Substitutions in a nanobody designed against a DUF1844 domain-containing protein

The target was a DUF1844 domain-containing protein from Acidobacteriota.

Target sequence: MNPAVPEASLTALMHLLAEQALMALGVPHPMMKDAPPANPAVARFYVDLLEVLKAKTEGARGAEESRQLEDLLYGLRMRVMDLKPAAGVPVDPKP

Starting nanobody, numbered sequentially along the chain: EVQLVESGGGLVQAGGSLRLSCVASGITIRNDIMAWYRQPPGNERDWVATIFLEIIRYADSVKGRFTVSRDNAKNTLYLQMNSLEPEDTATYYCWDNKSDIWGQGTLVTVSS

Predicted complex (target, then binder):
């Protein structure tokens, strides 16, 4: 058995979806390479999946799960809303 | 107005440990997507780790040796580096996704 496999839970599912949104926001890209820019459409898709999860689990979440989900959505919504197709070209991260 | 200031770098023997700090001002980092990067001498800057709330991701090269944490009261992001290897020698930078601001960097030198 692989000890790195996380325990299945609603929190694990929320984190899996949030990690995909983070990747689509360009967060794990190396700064020194010509990486593709953030993909707002893909990021929005995963945020929308978290919204679906929220709606479909209404009344079935514990208080902590609900707080975690709201925190994730708040942070991700703000970043997705700030991404504009032509604005905010990423600054080369070289100091 | 946003500033990130790294500290804690220095010279350390292979197998040793260091803890880096990134103090943020002008923003509250609790809900921000933030990351650590490093630039080895003469090489490109590489991603090290990302933190967003309870979600933490690590580059394969540092998994199990490096740990990211955050102290919201001090508005500070940490990078605990254990079992350091000469290949970890680099200038380490913290980065805030929302503001797209980088710190000035802190040099870590690991001698064998």
């Amino acid at each position: 058995m692989n000890p790195a496999v996380p325990e299945a839970s609603l929190t694990a599912l929320m984190h899996l979806l949030a990690e995909q949104a983070l990747m689509a926001l360009g967060v794990p890209h190396p700064m020194m390479k010509d990486a593709p820019p953030a993909n707002p459409a893909v990021a929005r898709f995963y945020v929308d999946l978290l919204e679906v999860l929220k709606a479909k689990t209404e009344g079935a979440r514990g208080a902590e799960e609900s707080r975690q989900l709201e925190d994730l959505l708040y942070g991700l919504r703000m970043r997705v809303m700030d991404l504009k197709p032509a604005a905010g070209v990423p600054v080369d991260p070289k100091p | 107005e946003v500033q990130l200031v790294e500290s804690g770098g220095g010279l350390v023997q292979a197998g040793g440990s260091l803890r880096l700090s990134c103090v943020a001002s002008g923003i509250t980092i609790r809900n921000d997507i933030m990351a650590w990067y490093r630039q080895p001498p003469g090489n490109e800057r590489d991603w090290v780790a990302t933190i967003f709330l309870e979600i933490i991701r690590y580059a394969d090269s540092v998994k199990g040796r490096f740990t990211v944490s955050r102290d919201n009261a001090k508005n500070t992001l940490y990078l605990q580096m254990n079992s350091l290897e000469p290949e970890d020698t680099a200038t380490y930078y913290c980065w805030d996704n929302k503001s797209d601001i980088w710190g000035q960097g802190t040099l870590v030198t690991v001698s064998s």

All structures and binding effects described here were predicted by computation rather than measured.

With tryptophan in place of Ile33, in the binder's CDR1, predicted binding to the target was lower. The isoleucine had rested against target Leu22 and Val27, whereas the mutant could not be placed reliably on the target. The indole ring may have been too bulky for this hydrophobic spot, and the starting design was retained.

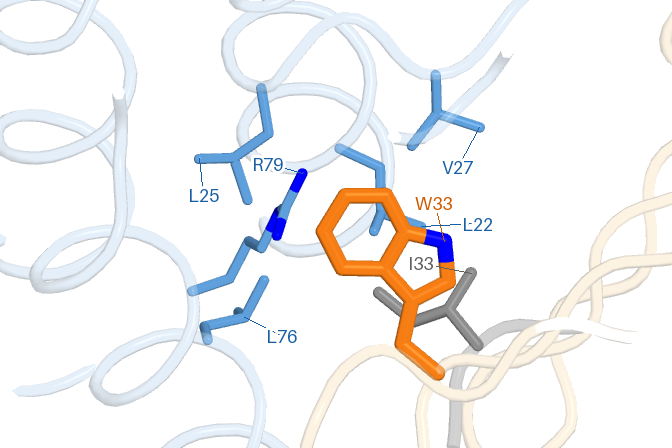
Tryptophan in place of binder Ile33 near target Leu22, Val27 and Arg79, with the old side chain in gray, the new one in orange and target residues in blue. In every panel, a dashed line is a polar contact in that particular model; the text follows the consensus of the predictions, so the two can differ.

The binder was next altered by aspartate in place of Thr28 in CDR1, and its predicted grip stayed about the same. Neither side chain made a lasting contact with the target. Elsewhere, binder Glu54 came near the similarly charged target Glu64, at no evident cost. The substitution was not kept.

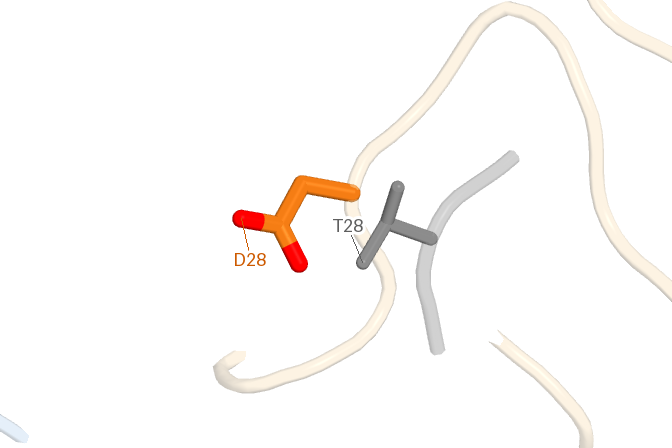
Aspartate in place of binder Thr28, with no target residue close enough to be drawn.

The interface with alanine in place of Leu53, in CDR2, was predicted to be about as stable as before. Leucine had lain against Asp71 and Leu72 on a target helix, while alanine reached only Asp71. The leucine's extra hydrophobic bulk therefore seemed to contribute little. The starting design remained the best design so far.

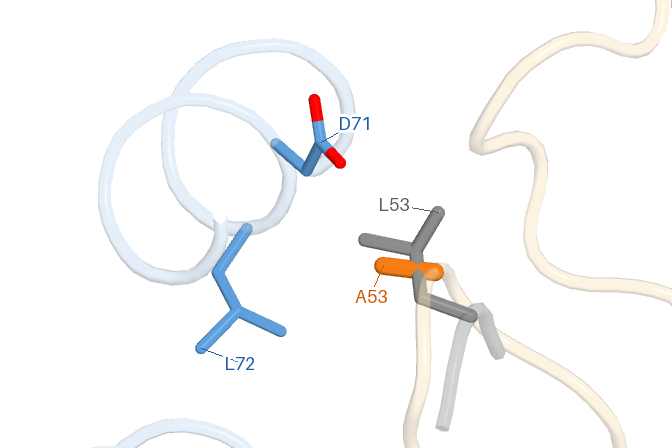
Alanine in place of binder Leu53, beside target Asp71 and Leu72.

For histidine in place of Leu53, predicted binding was much higher. Histidine preserved the packing against target Asp71 and Leu72 and added a hydrogen bond to the Asp71 backbone. Neither leucine nor alanine has a side chain able to form this bond, which probably explained the gain. Binder Glu54 again approached target Glu64. This mutant became the best design so far, and His53 was carried forward.

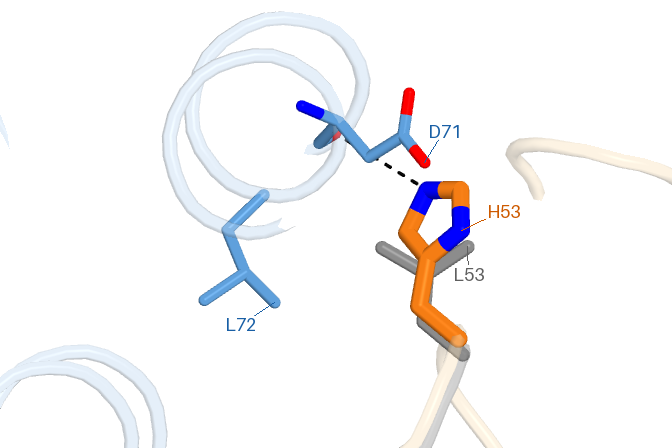
Histidine in place of binder Leu53, beside target Asp71 and Leu72.

Methionine in place of Lys98, in CDR3, loosened the binder's predicted grip. Lysine had packed against target Arg79, and methionine touched both Arg79 and Met78. The added contact did not explain the decline, although the loss of the lysine's charge may have mattered. Lys98 was retained.

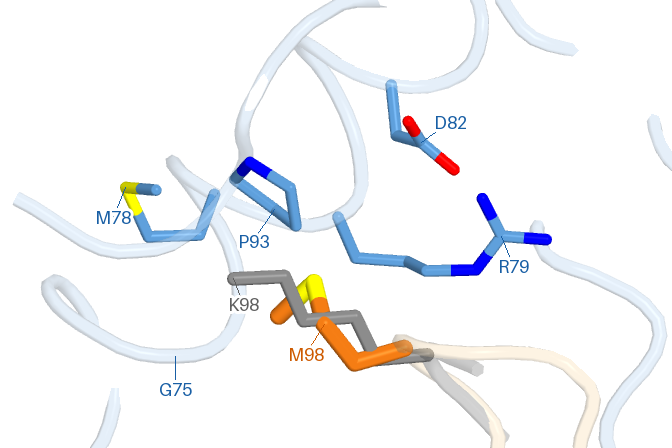
Methionine in place of binder Lys98, near target Met78, Arg79 and Asp82.

With tryptophan in place of Phe52, in CDR2, the modelled interface was far less stable. Phenylalanine had occupied a hydrophobic patch formed by target Leu22, Leu72, Gly75 and Leu76, where glycine's lack of a side chain probably left room for the ring. The mutant had no dependable binding pose, suggesting that the site could not take a larger ring system. It was discarded.

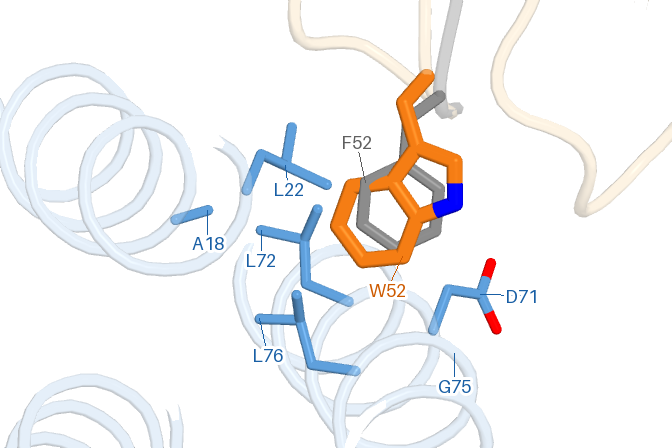
Tryptophan in place of binder Phe52, among target Leu22, Leu72, Gly75 and Leu76.

For isoleucine in place of Arg30, in CDR1, computed binding was lower than that of the best design so far. Neither residue held a steady contact with the target in this comparison, so direct contacts offered no explanation. Arg30 was kept.

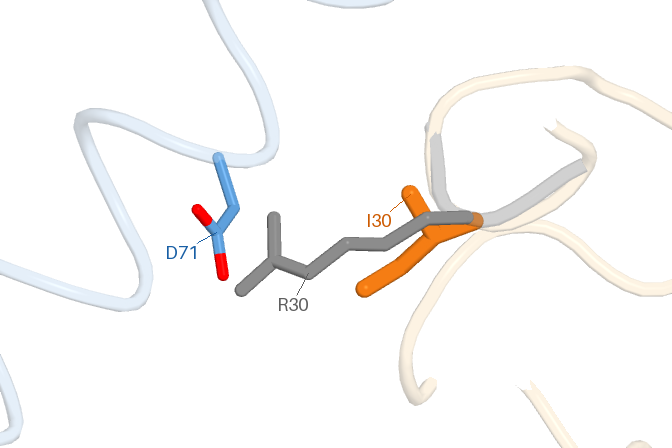
Isoleucine in place of binder Arg30, near target Asp71.

The binder was then given tyrosine in place of Phe52, and its predicted grip was greatly loosened. The phenylalanine's fit against target Leu22, Leu72, Gly75 and Leu76 gave way to an uncertain placement of the binder. Tyrosine adds only a hydroxyl group, so this result and the tryptophan result together suggested a snug site intolerant of extra size or polarity. Phe52 stayed.

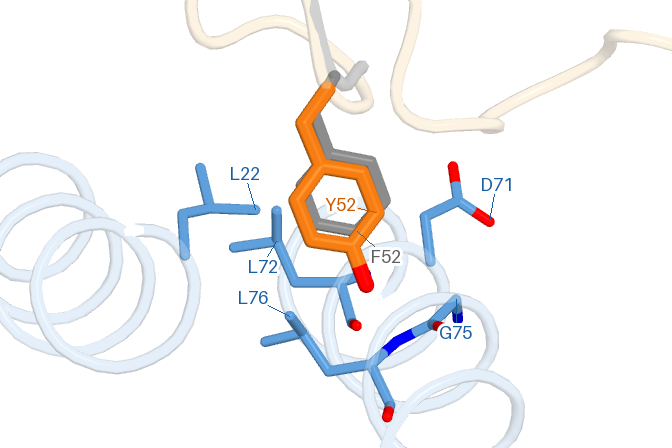
Tyrosine in place of binder Phe52, with the mutant laid onto the earlier design's pose near target Leu22, Leu72, Gly75 and Leu76.

The interface after leucine was put in place of Lys98 was predicted to be less stable. Leucine kept the contact with target Arg79 and also reached Met78 and Asp82. As with methionine, broader packing came with a poorer outcome. A charged side chain may have suited this partly polar surface better, although no salt bridge was seen for the lysine. The substitution was dropped.

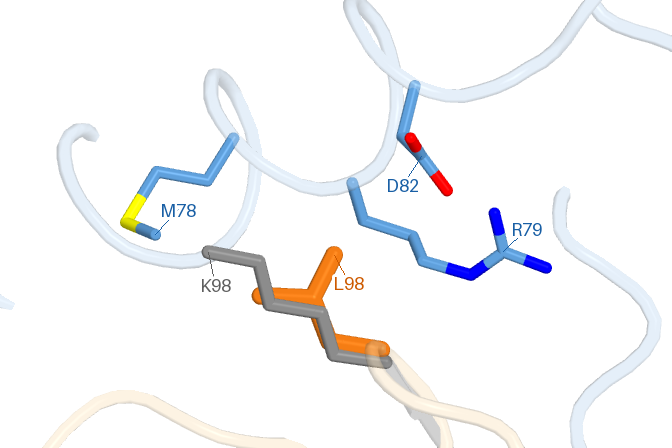
Leucine in place of binder Lys98, beside target Met78, Arg79 and Asp82.

For aspartate in place of Arg30, predicted binding was lower. Again, neither side chain engaged the target consistently. Both substitutions tried here removed a positive charge in the vicinity of target Asp71, so a loose electrostatic attraction may have been lost, though the contacts did not establish this. The best design so far was unchanged.

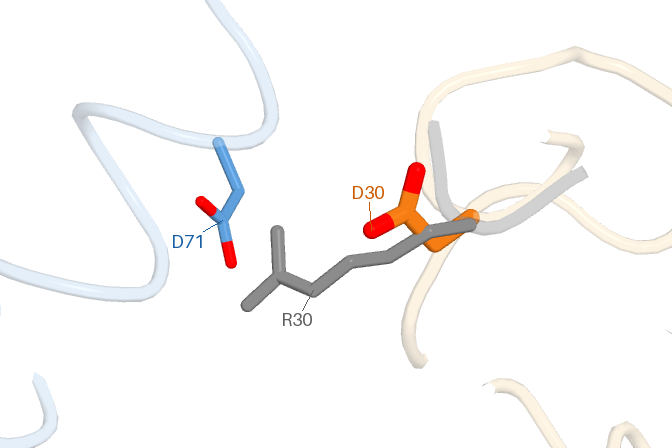
Aspartate in place of binder Arg30, near target Asp71.

Altering CDR3 with methionine in place of Asn97 weakened the binder's modelled hold. Asparagine had both packed against target Arg79 and formed a hydrogen bond with it. Methionine packed against Arg79 and Val27 but lost the bond, which suggested that the arginine was better served by a polar partner. This mutant was not carried forward.

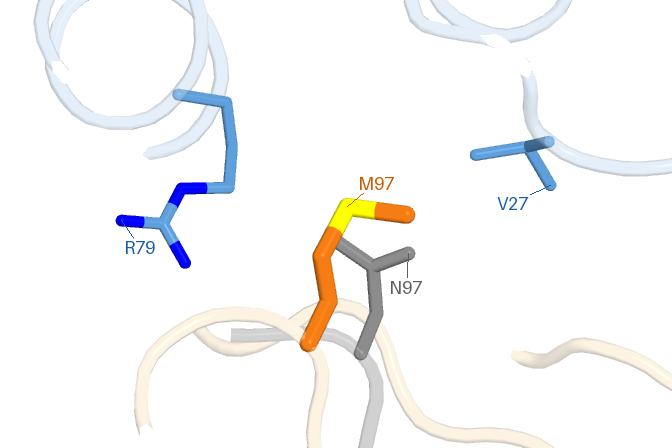
Methionine in place of binder Asn97, beside target Val27 and Arg79.

The interface with phenylalanine in place of Arg57, in CDR2, was predicted to be more stable. Arginine had lain against target Glu19 and formed a salt bridge with it. Phenylalanine gave up the bridge but still touched Glu19, and extended to Leu22 and to His29 and Pro30 in the target's loop. Binder Ile55 also gained contact with target Leu22, and binder Lys98 with target Met78. Nonpolar packing between helix and loop apparently outweighed the ion pair. This mutant, carrying His53 and Phe57, became the best design so far.

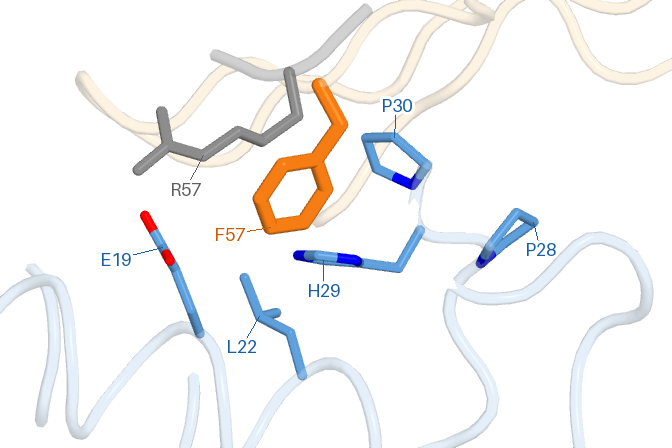
Phenylalanine in place of binder Arg57, among target Glu19, Leu22, His29 and Pro30.

For leucine in place of the new Phe57, predicted binding was essentially steady. Leucine kept target Glu19 and His29 but no longer reached Leu22 or Pro30. Elsewhere in the binder, Glu54 met target Gln68, Ile55 exchanged target Glu19 for Leu72, Arg30 lost a salt bridge it had by then formed with target Asp71, and Lys98 left target Met78. The similar outcome suggested that position 57 benefited from nonpolar character without requiring an aromatic ring. Phe57 was retained.

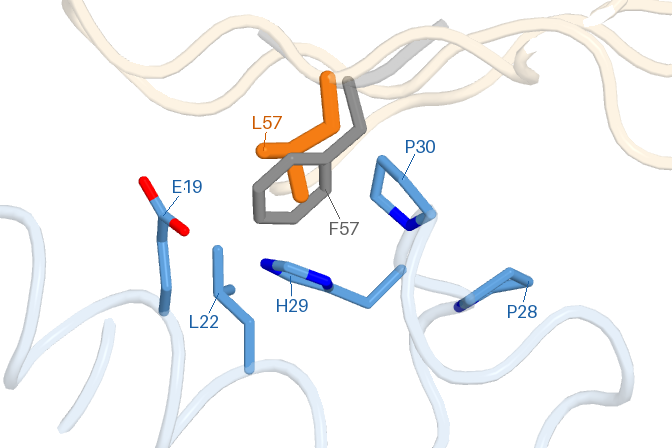
Leucine in place of binder Phe57, near target Glu19, Leu22, His29 and Pro30.

The binder was altered by leucine in place of Asn31 in CDR1, and its expected grip was loosened. Both side chains lay against target Tyr74, and binder Lys98 lost contact with target Met78 in the mutant. That contact had also disappeared without penalty in the preceding mutant, so the contacts left the decline largely unexplained. Asn31 was kept.

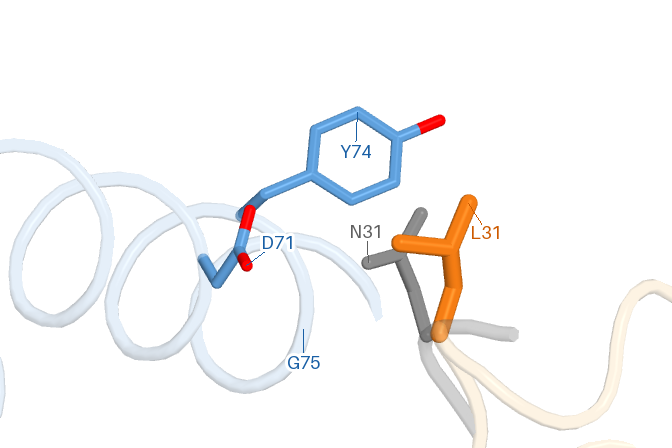
Leucine in place of binder Asn31, near target Asp71, Tyr74 and Gly75.

With asparagine in place of Ile55, in CDR2, the computed interface was much less stable. Isoleucine had packed along a target helix at His15, Glu19 and Leu22. Asparagine still touched His15 and Leu22 and formed a hydrogen bond to the His15 backbone, but it lost Glu19, and binder Lys98 again left target Met78. The new bond probably could not repay the cost of putting a polar amide where a branched hydrocarbon had fitted. The mutant was set aside.

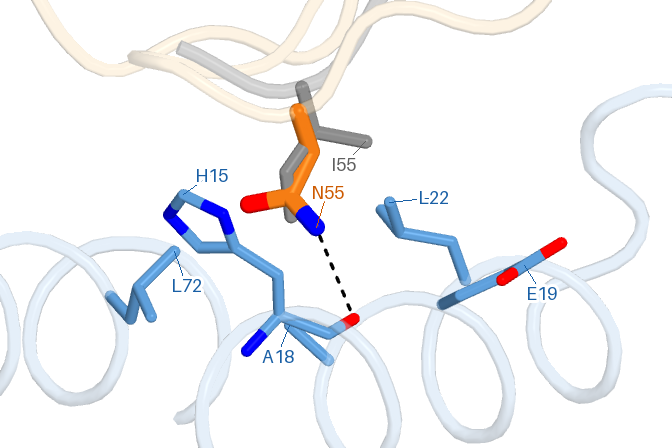
Asparagine in place of binder Ile55, among target His15, Ala18, Glu19, Leu22 and Leu72.

For aspartate in place of Asn97, predicted binding was higher. In the best design so far, asparagine had formed a hydrogen bond with target Arg79. Aspartate packed against that arginine, made salt bridges with both Arg79 and Lys84, and added a backbone hydrogen bond to Lys84. Binder Ile33 also reached target Arg79, while binder Thr50 and Lys98 lost their contacts with target Val27 and Met78, respectively. A negative charge of nearly the same shape as asparagine appeared to suit this basic patch, consistent with the poorer result for methionine. Asp97 was carried forward with His53 and Phe57.

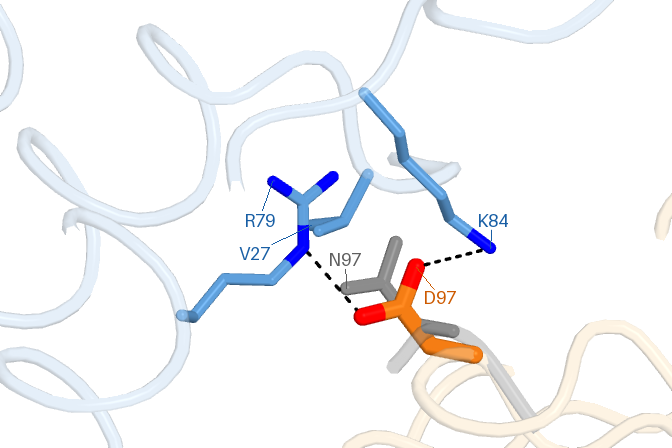
Aspartate in place of binder Asn97, near target Val27, Arg79 and Lys84.

Glutamine in place of Ile33 greatly loosened the binder's predicted grip. Isoleucine had packed against target Leu22, Val27 and Arg79. Glutamine kept Val27 and formed a hydrogen bond with Arg79, but it lost Leu22 and the binder shifted on the target. Binder Phe52 gained contact with Arg79, whereas Asn31 left target Tyr74, His53 lost its bond to the target Asp71 backbone, and Asp97 no longer packed against Arg79. Taken with the tryptophan result, this suggested that a compact hydrophobic residue here helped to seat the whole interface. Ile33 was retained.

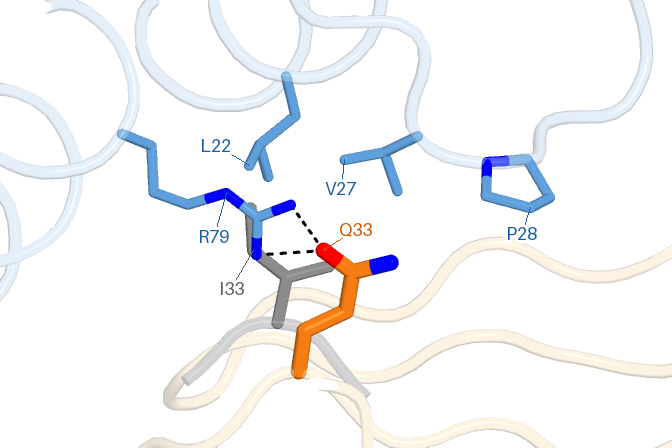
Glutamine in place of binder Ile33, among target Leu22, Val27, Pro28 and Arg79.

The best design overall combined histidine in place of Leu53, phenylalanine in place of Arg57 and aspartate in place of Asn97. Its interface was modelled with confidence, and it was predicted to bind far better than the starting nanobody.

Final sequence: EVQLVESGGGLVQAGGSLRLSCVASGITIRNDIMAWYRQPPGNERDWVATIFHEIIFYADSVKGRFTVSRDNAKNTLYLQMNSLEPEDTATYYCWDDKSDIWGQGTLVTVSS

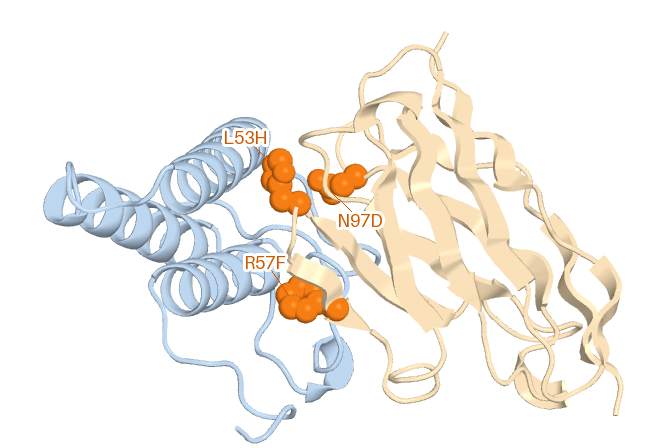
The whole final complex, with the target in pale blue, the binder in pale orange and the side chains that differ from the start as orange spheres.

The predictions favored a closely fitted hydrophobic center. In the binder, this meant phenylalanine at position 52 against target Leu22, Leu72, Gly75 and Leu76, isoleucine at 33 against Leu22 and Val27, and isoleucine at 55 along the helix from His15 to Leu22. A nonpolar residue at 57, either phenylalanine or leucine, suited the surface between target Glu19 and His29. Binder Trp47, Thr50 and Trp95 also met the target loop around Pro28 in the final model, but were not varied.

Around this center, the predictions favored specific polar partners: histidine at binder position 53 for the target Asp71 backbone, and aspartate at 97 for target Arg79 and Lys84. They also favored keeping binder Arg30, which paired with target Asp71 in the final model, along with Asn31 and Lys98, although the reasons were less clear. They disfavored larger rings at 33 and 52, polar amides at 33 and 55 even when these formed hydrogen bonds, and hydrophobic replacements at 30, 31, 97 and 98 even when these touched more of the target.